The target is a Terriglobia protein containing an antitoxin Xre/MbcA/ParS-like toxin-binding domain. The site is a largely hydrophobic helical surface with a neighboring loop.

Target sequence, possibly one domain of the protein: MATTPSNREFETIPPGRFITLSVRAGEVFANHQKALGWLQTPNPSLSGRTPLEATATEEGFQEADEVLTRIEFGVLG

Starting nanobody (VHH): EVQLVESGGGVVQPGGSLRLSCVASRIGYRLDIVAWYRQTPGNQRDWLATIVFDSLTLYADSVKGRFTVSRDNAKNTVYLQMNSLRPEDTALYYCRDDVHDYWGQGTLVTVSS

Backbone model:
């Protein structure tokens, strides 16, 4: 099982999880305003965090990405 | 073929300001997620700021409060406004299209007294 790198070591490195999630959201919603809305809206599946806030950790990113996958395949997230 | 082009670099005194621009060469090509980076000699490229779609922005701690990323959709242009510049901000500045991983060739900013 691969371990997740610590984000504390990347202050000057691009926020990869945030970028990846944003690209995915744009693709899944096929609408920038819907993607922006989702990224910035507190989500019960993320314990009340926004998807953007969730990207602060690898675990939160994975949770947010799973929500997008459920939305993509017609499962409410 | 899409090419990104940075402009606005130059020489400025410490404490000064510059605004960089990033455009795509193809008419009609939309810059959806754009990031700014910089690179100093002998170092890796450092991420500075990202704008997602029309309005969502993020900044590296080292530039927060001094740099502002924005976009003008009518001109299909992304800007990096740099204020309170310091000698350590001297670098080659790049924009990057994060959706398609296109880079510009960079614009040089020199901050010296």
């Amino acid at each position: 099982m691969a371990t997740t790198p610590s984000n504390r070591e990347f202050e000057t490195i691009p926020p990869g999880r945030f970028i990846t999630l944003s690209v995915r959201a744009g693709e899944v919603f096929a609408n920038h305003q819907k993607a922006l809305g989702w990224l910035q809206t507190p989500n019960p599946s993320l314990s009340g965090r926004t998807p953007l806030e969730a990207t602060a950790t690898e675990e939160g990113f994975q949770e947010a990405d799973e929500v997008l996958t459920r939305i993509e395949f017609g499962v409410l997230g | 073929e899409v090419q990104l082009v940075e402009s606005g670099g130059g020489v400025v005194q410490p404490g000064g300001s510059l605004r960089l621009s990033c455009v795509a060469s193809r008419i009609g090509y939309r810059l959806d997620i754009v990031a700014w980076y910089r690179q100093t000699p002998g170092n890796q490229r450092d991420w500075l700021a990202t704008i997602v779609f029309d309005s969502l922005t993020l900044y590296a701690d080292s530039v927060k409060g001094r740099f502002t990323v924005s976009r003008d959709n009518a001109k299909n242009t992304v800007y990096l406004q740099m204020n309170s510049l310091r000698p350590e901000d001297t670098a080659l500045y790049y924009c990057r299209d994060d959706v398609h991983d296109y880079w510009g060739q960079g614009t040089l900013v020199t901050v010296s007294s």

Every structure and binding outcome here comes from computation, not experiment. Residues are numbered sequentially along each chain, not by an antibody scheme. Each round makes a substitution in the template, the best design so far.

## Round 1: Arg30Ser

In the binder's CDR1, Arg30 only grazes target His32, so what does Arg30Ser do? Predicted binding is about the same, and the template stays. Serine makes no steady target contact, suggesting that the long arginine contributes little.

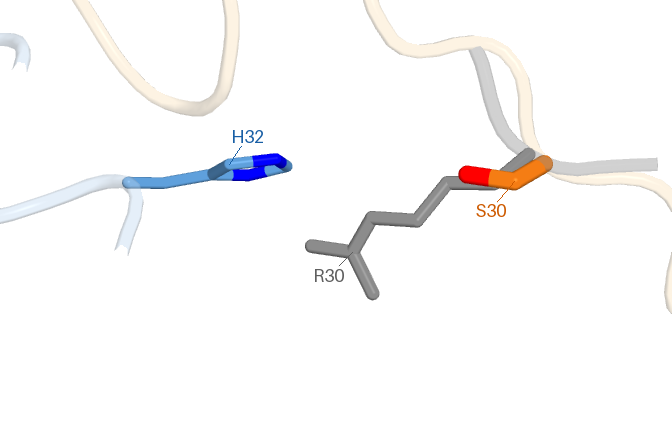
Arg30Ser near target His32, with the old side chain gray, the new one orange and target residues blue. Here and below, any dashes link polar atoms that lie close in one sampled model; a bond that most other predictions lack is treated as absent in the text.

## Round 2: Ser55Gly

What happens when Ser55Gly removes a CDR2 side chain that just brushes target Leu36? The substitution is expected to hurt and is dropped. The variant cannot be placed reliably on the target; perhaps glycine makes the loop too flexible.

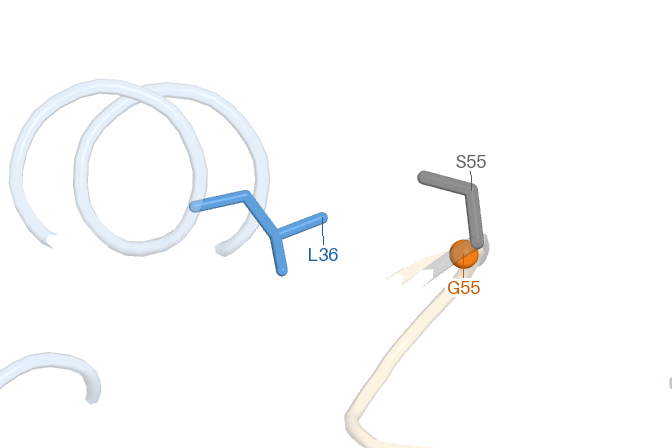
Ser55Gly beside target Leu36.

## Round 3: Asp98Thr

Asp98 in CDR3 rests against target Ile19. How does Asp98Thr fare? It makes little predicted difference and is not kept. Threonine only skims Ile19, and binder Asp32 stops packing against target His32, so any benefit of removing the charge may be offset.

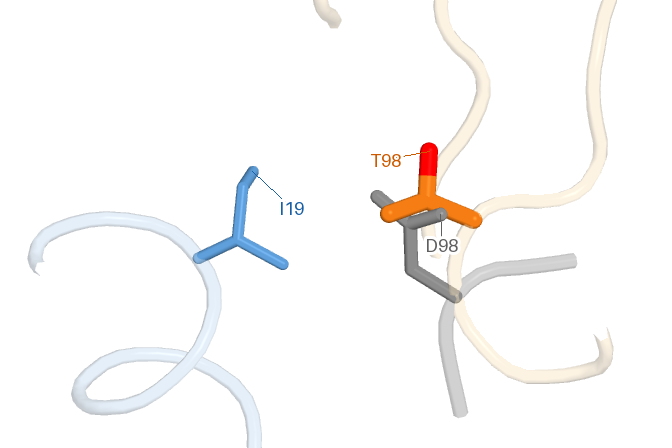
Asp98Thr beside target Ile19.

## Round 4: Arg30Lys

What about Arg30Lys, which keeps the positive charge where the binder grazes target His32? The prediction hardly moves, and the template stands. Like serine, lysine finds no lasting contact, so this position appears peripheral.

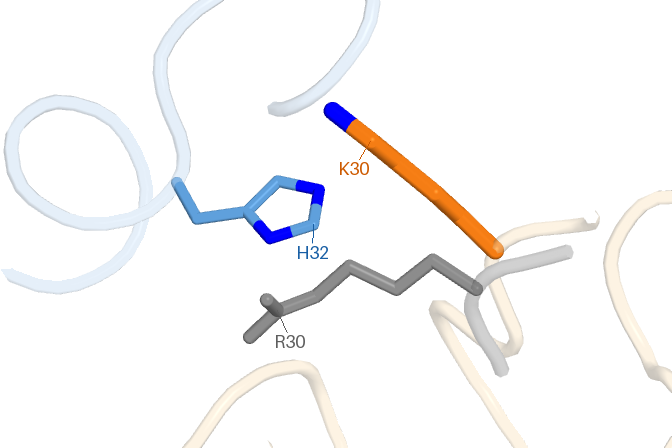
Arg30Lys near target His32.

## Round 5: Ile33Asp

Ile33 in CDR1 lies against target Ser22 and Val23. What follows from Ile33Asp? The variant is a poorer predicted binder, so isoleucine stays. No dependable pose emerges, plausibly because burying a charge against this partly nonpolar patch is costly.

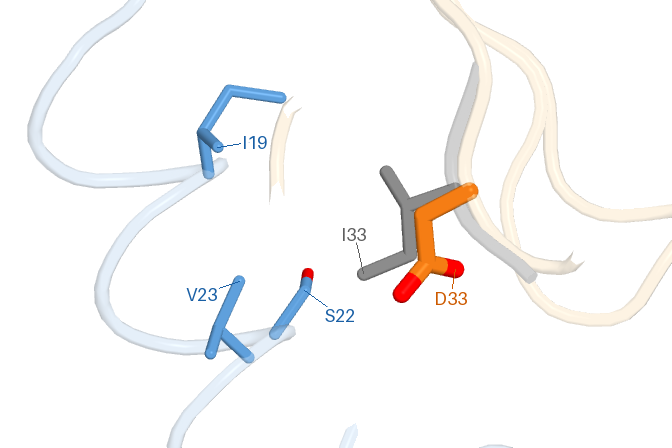
Ile33Asp laid onto the template's pose, with target Ile19, Ser22 and Val23.

## Round 6: Phe53Leu

The ring of CDR2's Phe53 meets target Gly26, His32, Ala35 and Leu36. How does Phe53Leu compare? It is expected to hurt and is set aside. Its placement is uncertain, but leucine probably cannot cover the surface that the broad ring does.

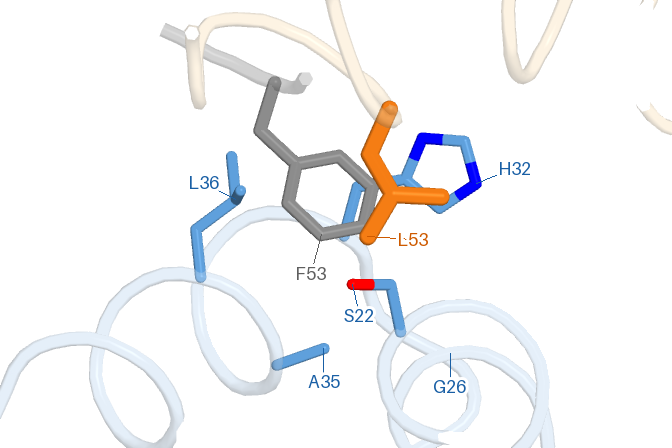
Phe53Leu among target Ser22, Gly26, His32, Ala35 and Leu36.

## Round 7: Leu58Phe

Leu58 in CDR2 leans on target Phe18. What does Leu58Phe bring? It is a far better predicted binder and becomes the template. The ring reaches target Phe10, Pro14, Phe18 and Leu52, likely filling a hydrophobic hollow between loop and helices.

The pose also shifts. Binder Ile33, Trp47 and Thr50 gain packing against target Ile19, Thr12 and Pro14, respectively, while binder Asp32, Ile33 and Trp47 lose it against target His32, Val23 and Pro15.

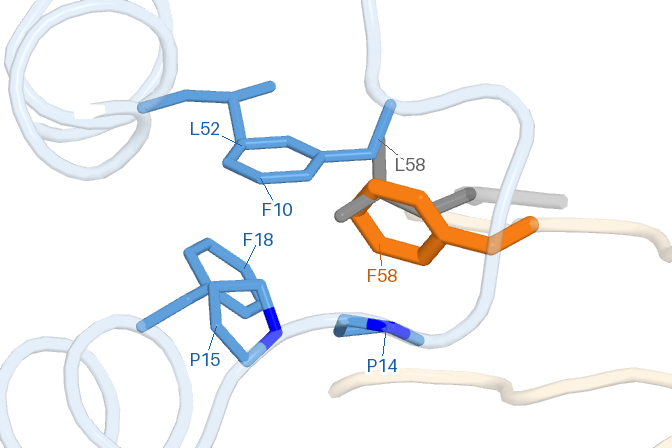
Leu58Phe among target Phe10, Pro14, Pro15, Phe18 and Leu52.

## Round 8: Asp32Leu

Asp32 in CDR1 now makes only glancing contact with target His32. What comes of Asp32Leu? It is expected to help, and it joins Phe58 in the template. Leucine touches His32 just as lightly, so the contacts do not explain the gain. Shedding a charge at the interface's edge may contribute.

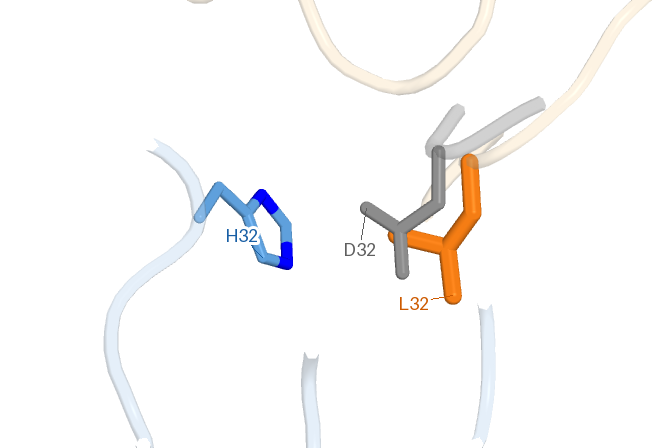
Asp32Leu beside target His32.

## Round 9: Asp98Phe

Binder Asp98 still sits against target Ile19. What if Asp98Phe puts a ring there? The result is a far poorer predicted binder, and aspartate stays. Phe98 contacts target Phe10 and Ile19 in a shifted pose. Binder Trp47 trades target Ile13 and Pro14 for Phe10, and binder Thr50 also loses Pro14. Accommodating the ring seems to disturb the hold on the target's loop.

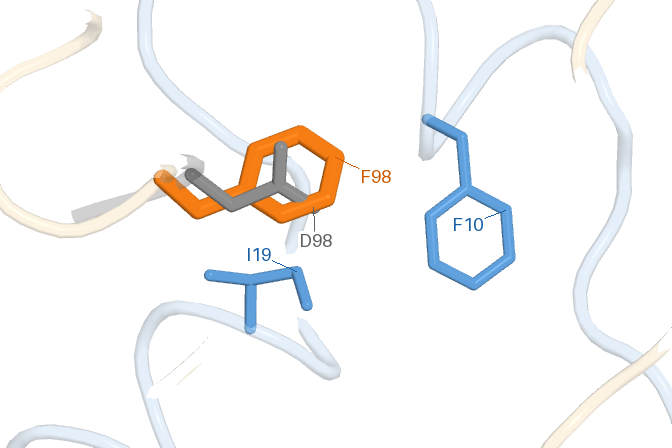
Asp98Phe with target Phe10 and Ile19, the old binder laid onto the new pose.

## Round 10: Ser55Val

Binder Ser55 lightly touches target Gln33 and Leu36. Where does Ser55Val lead? It is expected to hurt badly and is discarded, with no trustworthy pose. Since glycine also falls short, serine's small polar side chain may support the shape of the CDR2 turn.

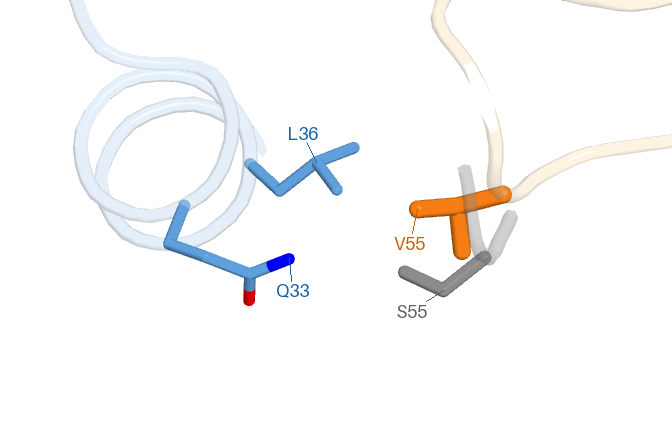
Ser55Val near target Gln33 and Leu36.

## Round 11: Ile33Leu

Binder Ile33 now presses against target Ile19. What is the effect of its isomer, in Ile33Leu? The variant is a much poorer predicted binder and is not kept. Its contacts cannot be read reliably, but alongside the aspartate result, this suggests that isoleucine's branching matters as well as its hydrophobicity.

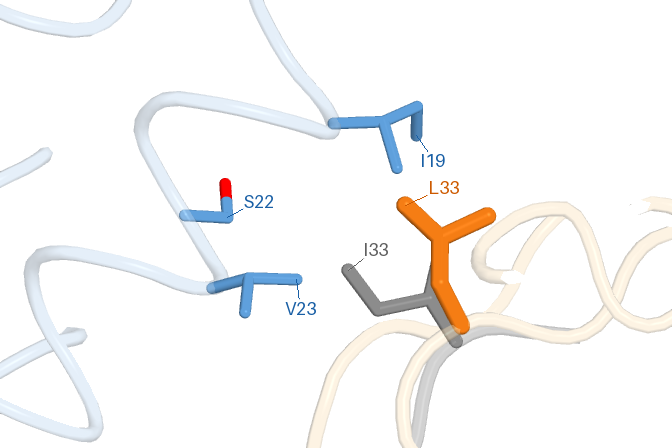
Ile33Leu laid onto the template's pose, with target Ile19, Ser22 and Val23.

## Round 12: Val52Leu

Val52 in CDR2 abuts target Phe18. What does the extra carbon of Val52Leu do? It is expected to hurt greatly, so valine remains. No clear binding arrangement emerges; the longer side chain may crowd a snug spot.

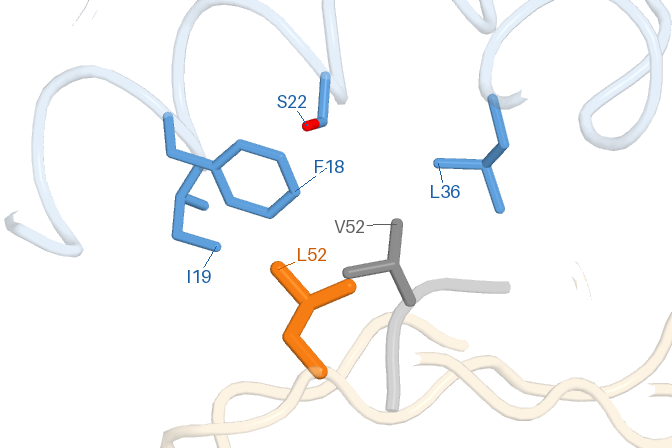
Val52Leu in the binder, with target Phe18, Ile19, Ser22 and Leu36.

## Round 13: Phe58Ser

Binder Phe58 nestles among target Phe10, Pro14, Phe18 and Leu52. How does Phe58Ser turn out? It is a far poorer predicted binder with no settled pose, and the template holds. A small polar serine presumably leaves the hydrophobic hollow empty.

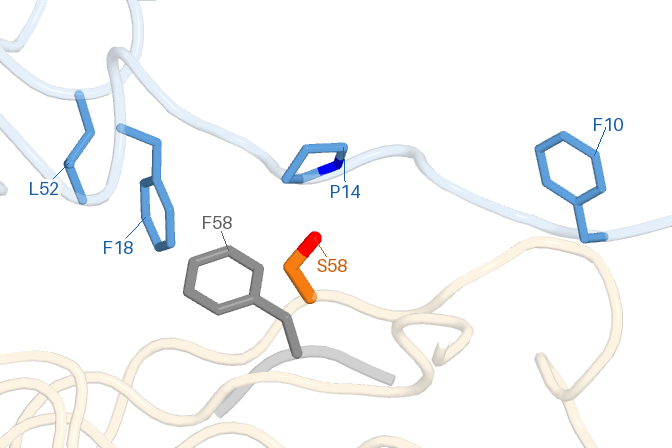
Phe58Ser among target Phe10, Pro14, Phe18 and Leu52.

## Round 14: Phe58Val

And Phe58Val, which replaces the ring in that same target cluster with a small nonpolar group? It is expected to hurt severely and is dropped. The pose is again uncertain, and valine is probably too short to bridge loop and helices.

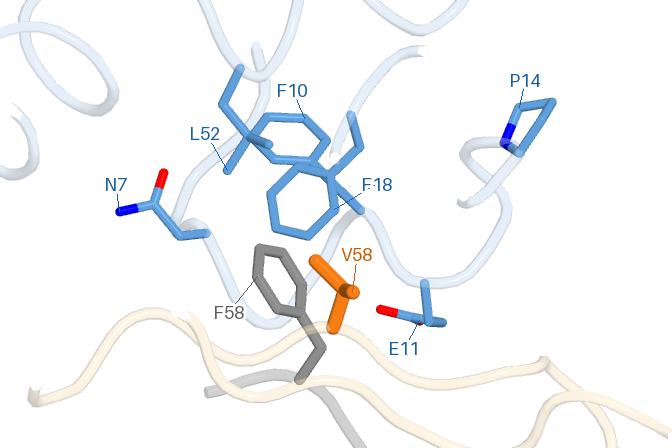
Phe58Val with target Asn7, Phe10, Glu11, Pro14, Phe18 and Leu52.

## Round 15: Leu56Val

Leu56 in CDR2 fits against target Phe18, Leu36 and Leu52. What does Leu56Val change? It gives a much poorer predicted binder, so leucine stays. Valine touches target Leu36 and Gln40 but loses Phe18 and Leu52, apparently for lack of reach.

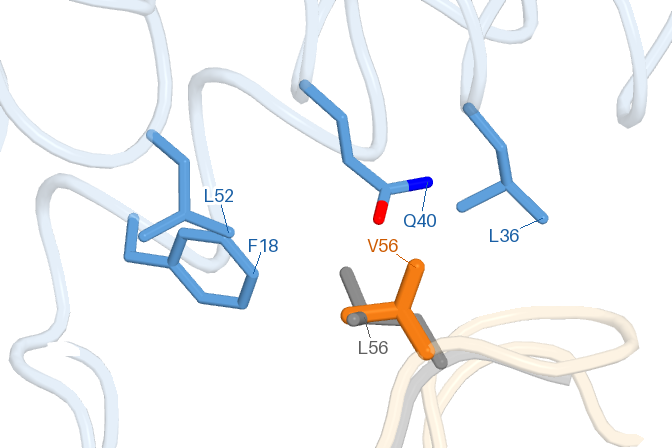
Leu56Val among target Phe18, Leu36, Gln40 and Leu52.

## Round 16: Leu56Phe

What if Leu56Phe instead enlarges the side chain touching target Phe18, Leu36 and Leu52? It is expected to hurt greatly and is not adopted. The ring keeps those partners and adds target Gln40, but the pose moves. Binder Leu32 gains target His32, and binder Ile33 exchanges target Ile19 for Ser22 and Val23. Binder Trp47 and Thr50 lose target Thr12 and Pro14, respectively. The bulk seems to undo much of the rearrangement that came with Phe58.

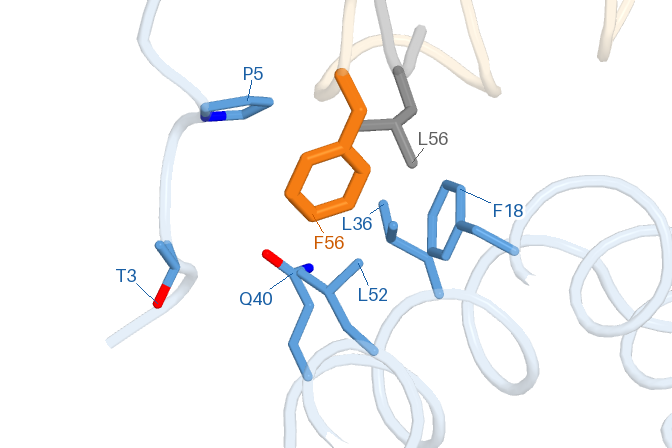
Leu56Phe with target Thr3, Pro5, Phe18, Leu36, Gln40 and Leu52.

## Round 17: Phe58Met

Phe58Met puts a long, flexible side chain where the binder's ring meets target Phe10, Pro14, Phe18 and Leu52. What results? The variant is a far poorer predicted binder, and phenylalanine stays. There is no reliable pose to inspect, but with leucine, serine and valine also inferior, the hollow appears to prefer a large, flat ring.

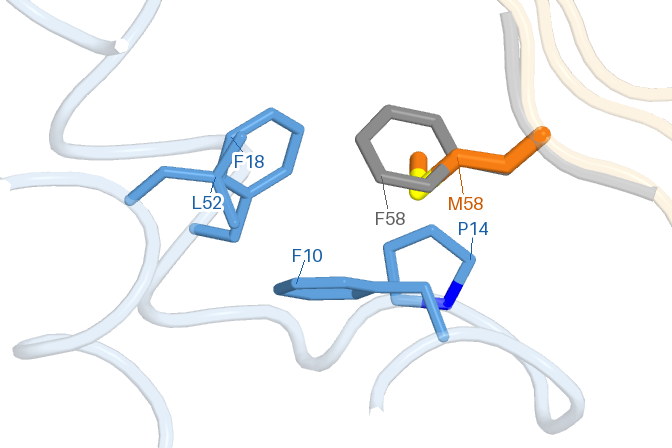
Phe58Met laid onto the template's pose, with target Phe10, Pro14, Phe18 and Leu52.

## What the target wants

The best design carries Asp32Leu + Leu58Phe. It is a far better predicted binder than the start, and its interface is modelled with confidence.

Its sequence: EVQLVESGGGVVQPGGSLRLSCVASRIGYRLLIVAWYRQTPGNQRDWLATIVFDSLTFYADSVKGRFTVSRDNAKNTVYLQMNSLRPEDTALYYCRDDVHDYWGQGTLVTVSS

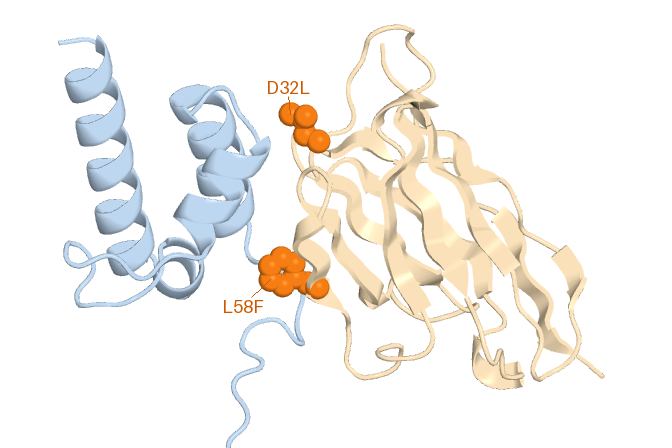
The whole complex, with the target pale blue, the binder pale orange and the side chains from Asp32Leu + Leu58Phe as orange spheres.

The predictions favor a closely fitted hydrophobic CDR2 around target Phe18. That means an aromatic ring at binder position 58, a mid-sized leucine at 56 and a compact valine at 52, with Phe53 lying against target His32 and Leu36. In CDR1, they favor isoleucine at 33 against target Ile19, and leucine over aspartate at 32. Serine is preferred at binder position 55 despite its slight contact, while position 30 tolerates both replacements tried.

Around this core, binder Trp47 and Thr50 hold the target loop at Pro14, binder Asp54 hydrogen-bonds to target Gln33, and binder Val99 meets target Val23, though no round tests these positions.

The predictions argue against aspartate at binder position 33, smaller side chains at 53, 56 or 58, and extra bulk at 52, 56 or 98. Even a conservative swap such as Ile33Leu can be costly, and a larger side chain that gains contacts of its own can still lower predicted binding when the hold on the target's loop slips.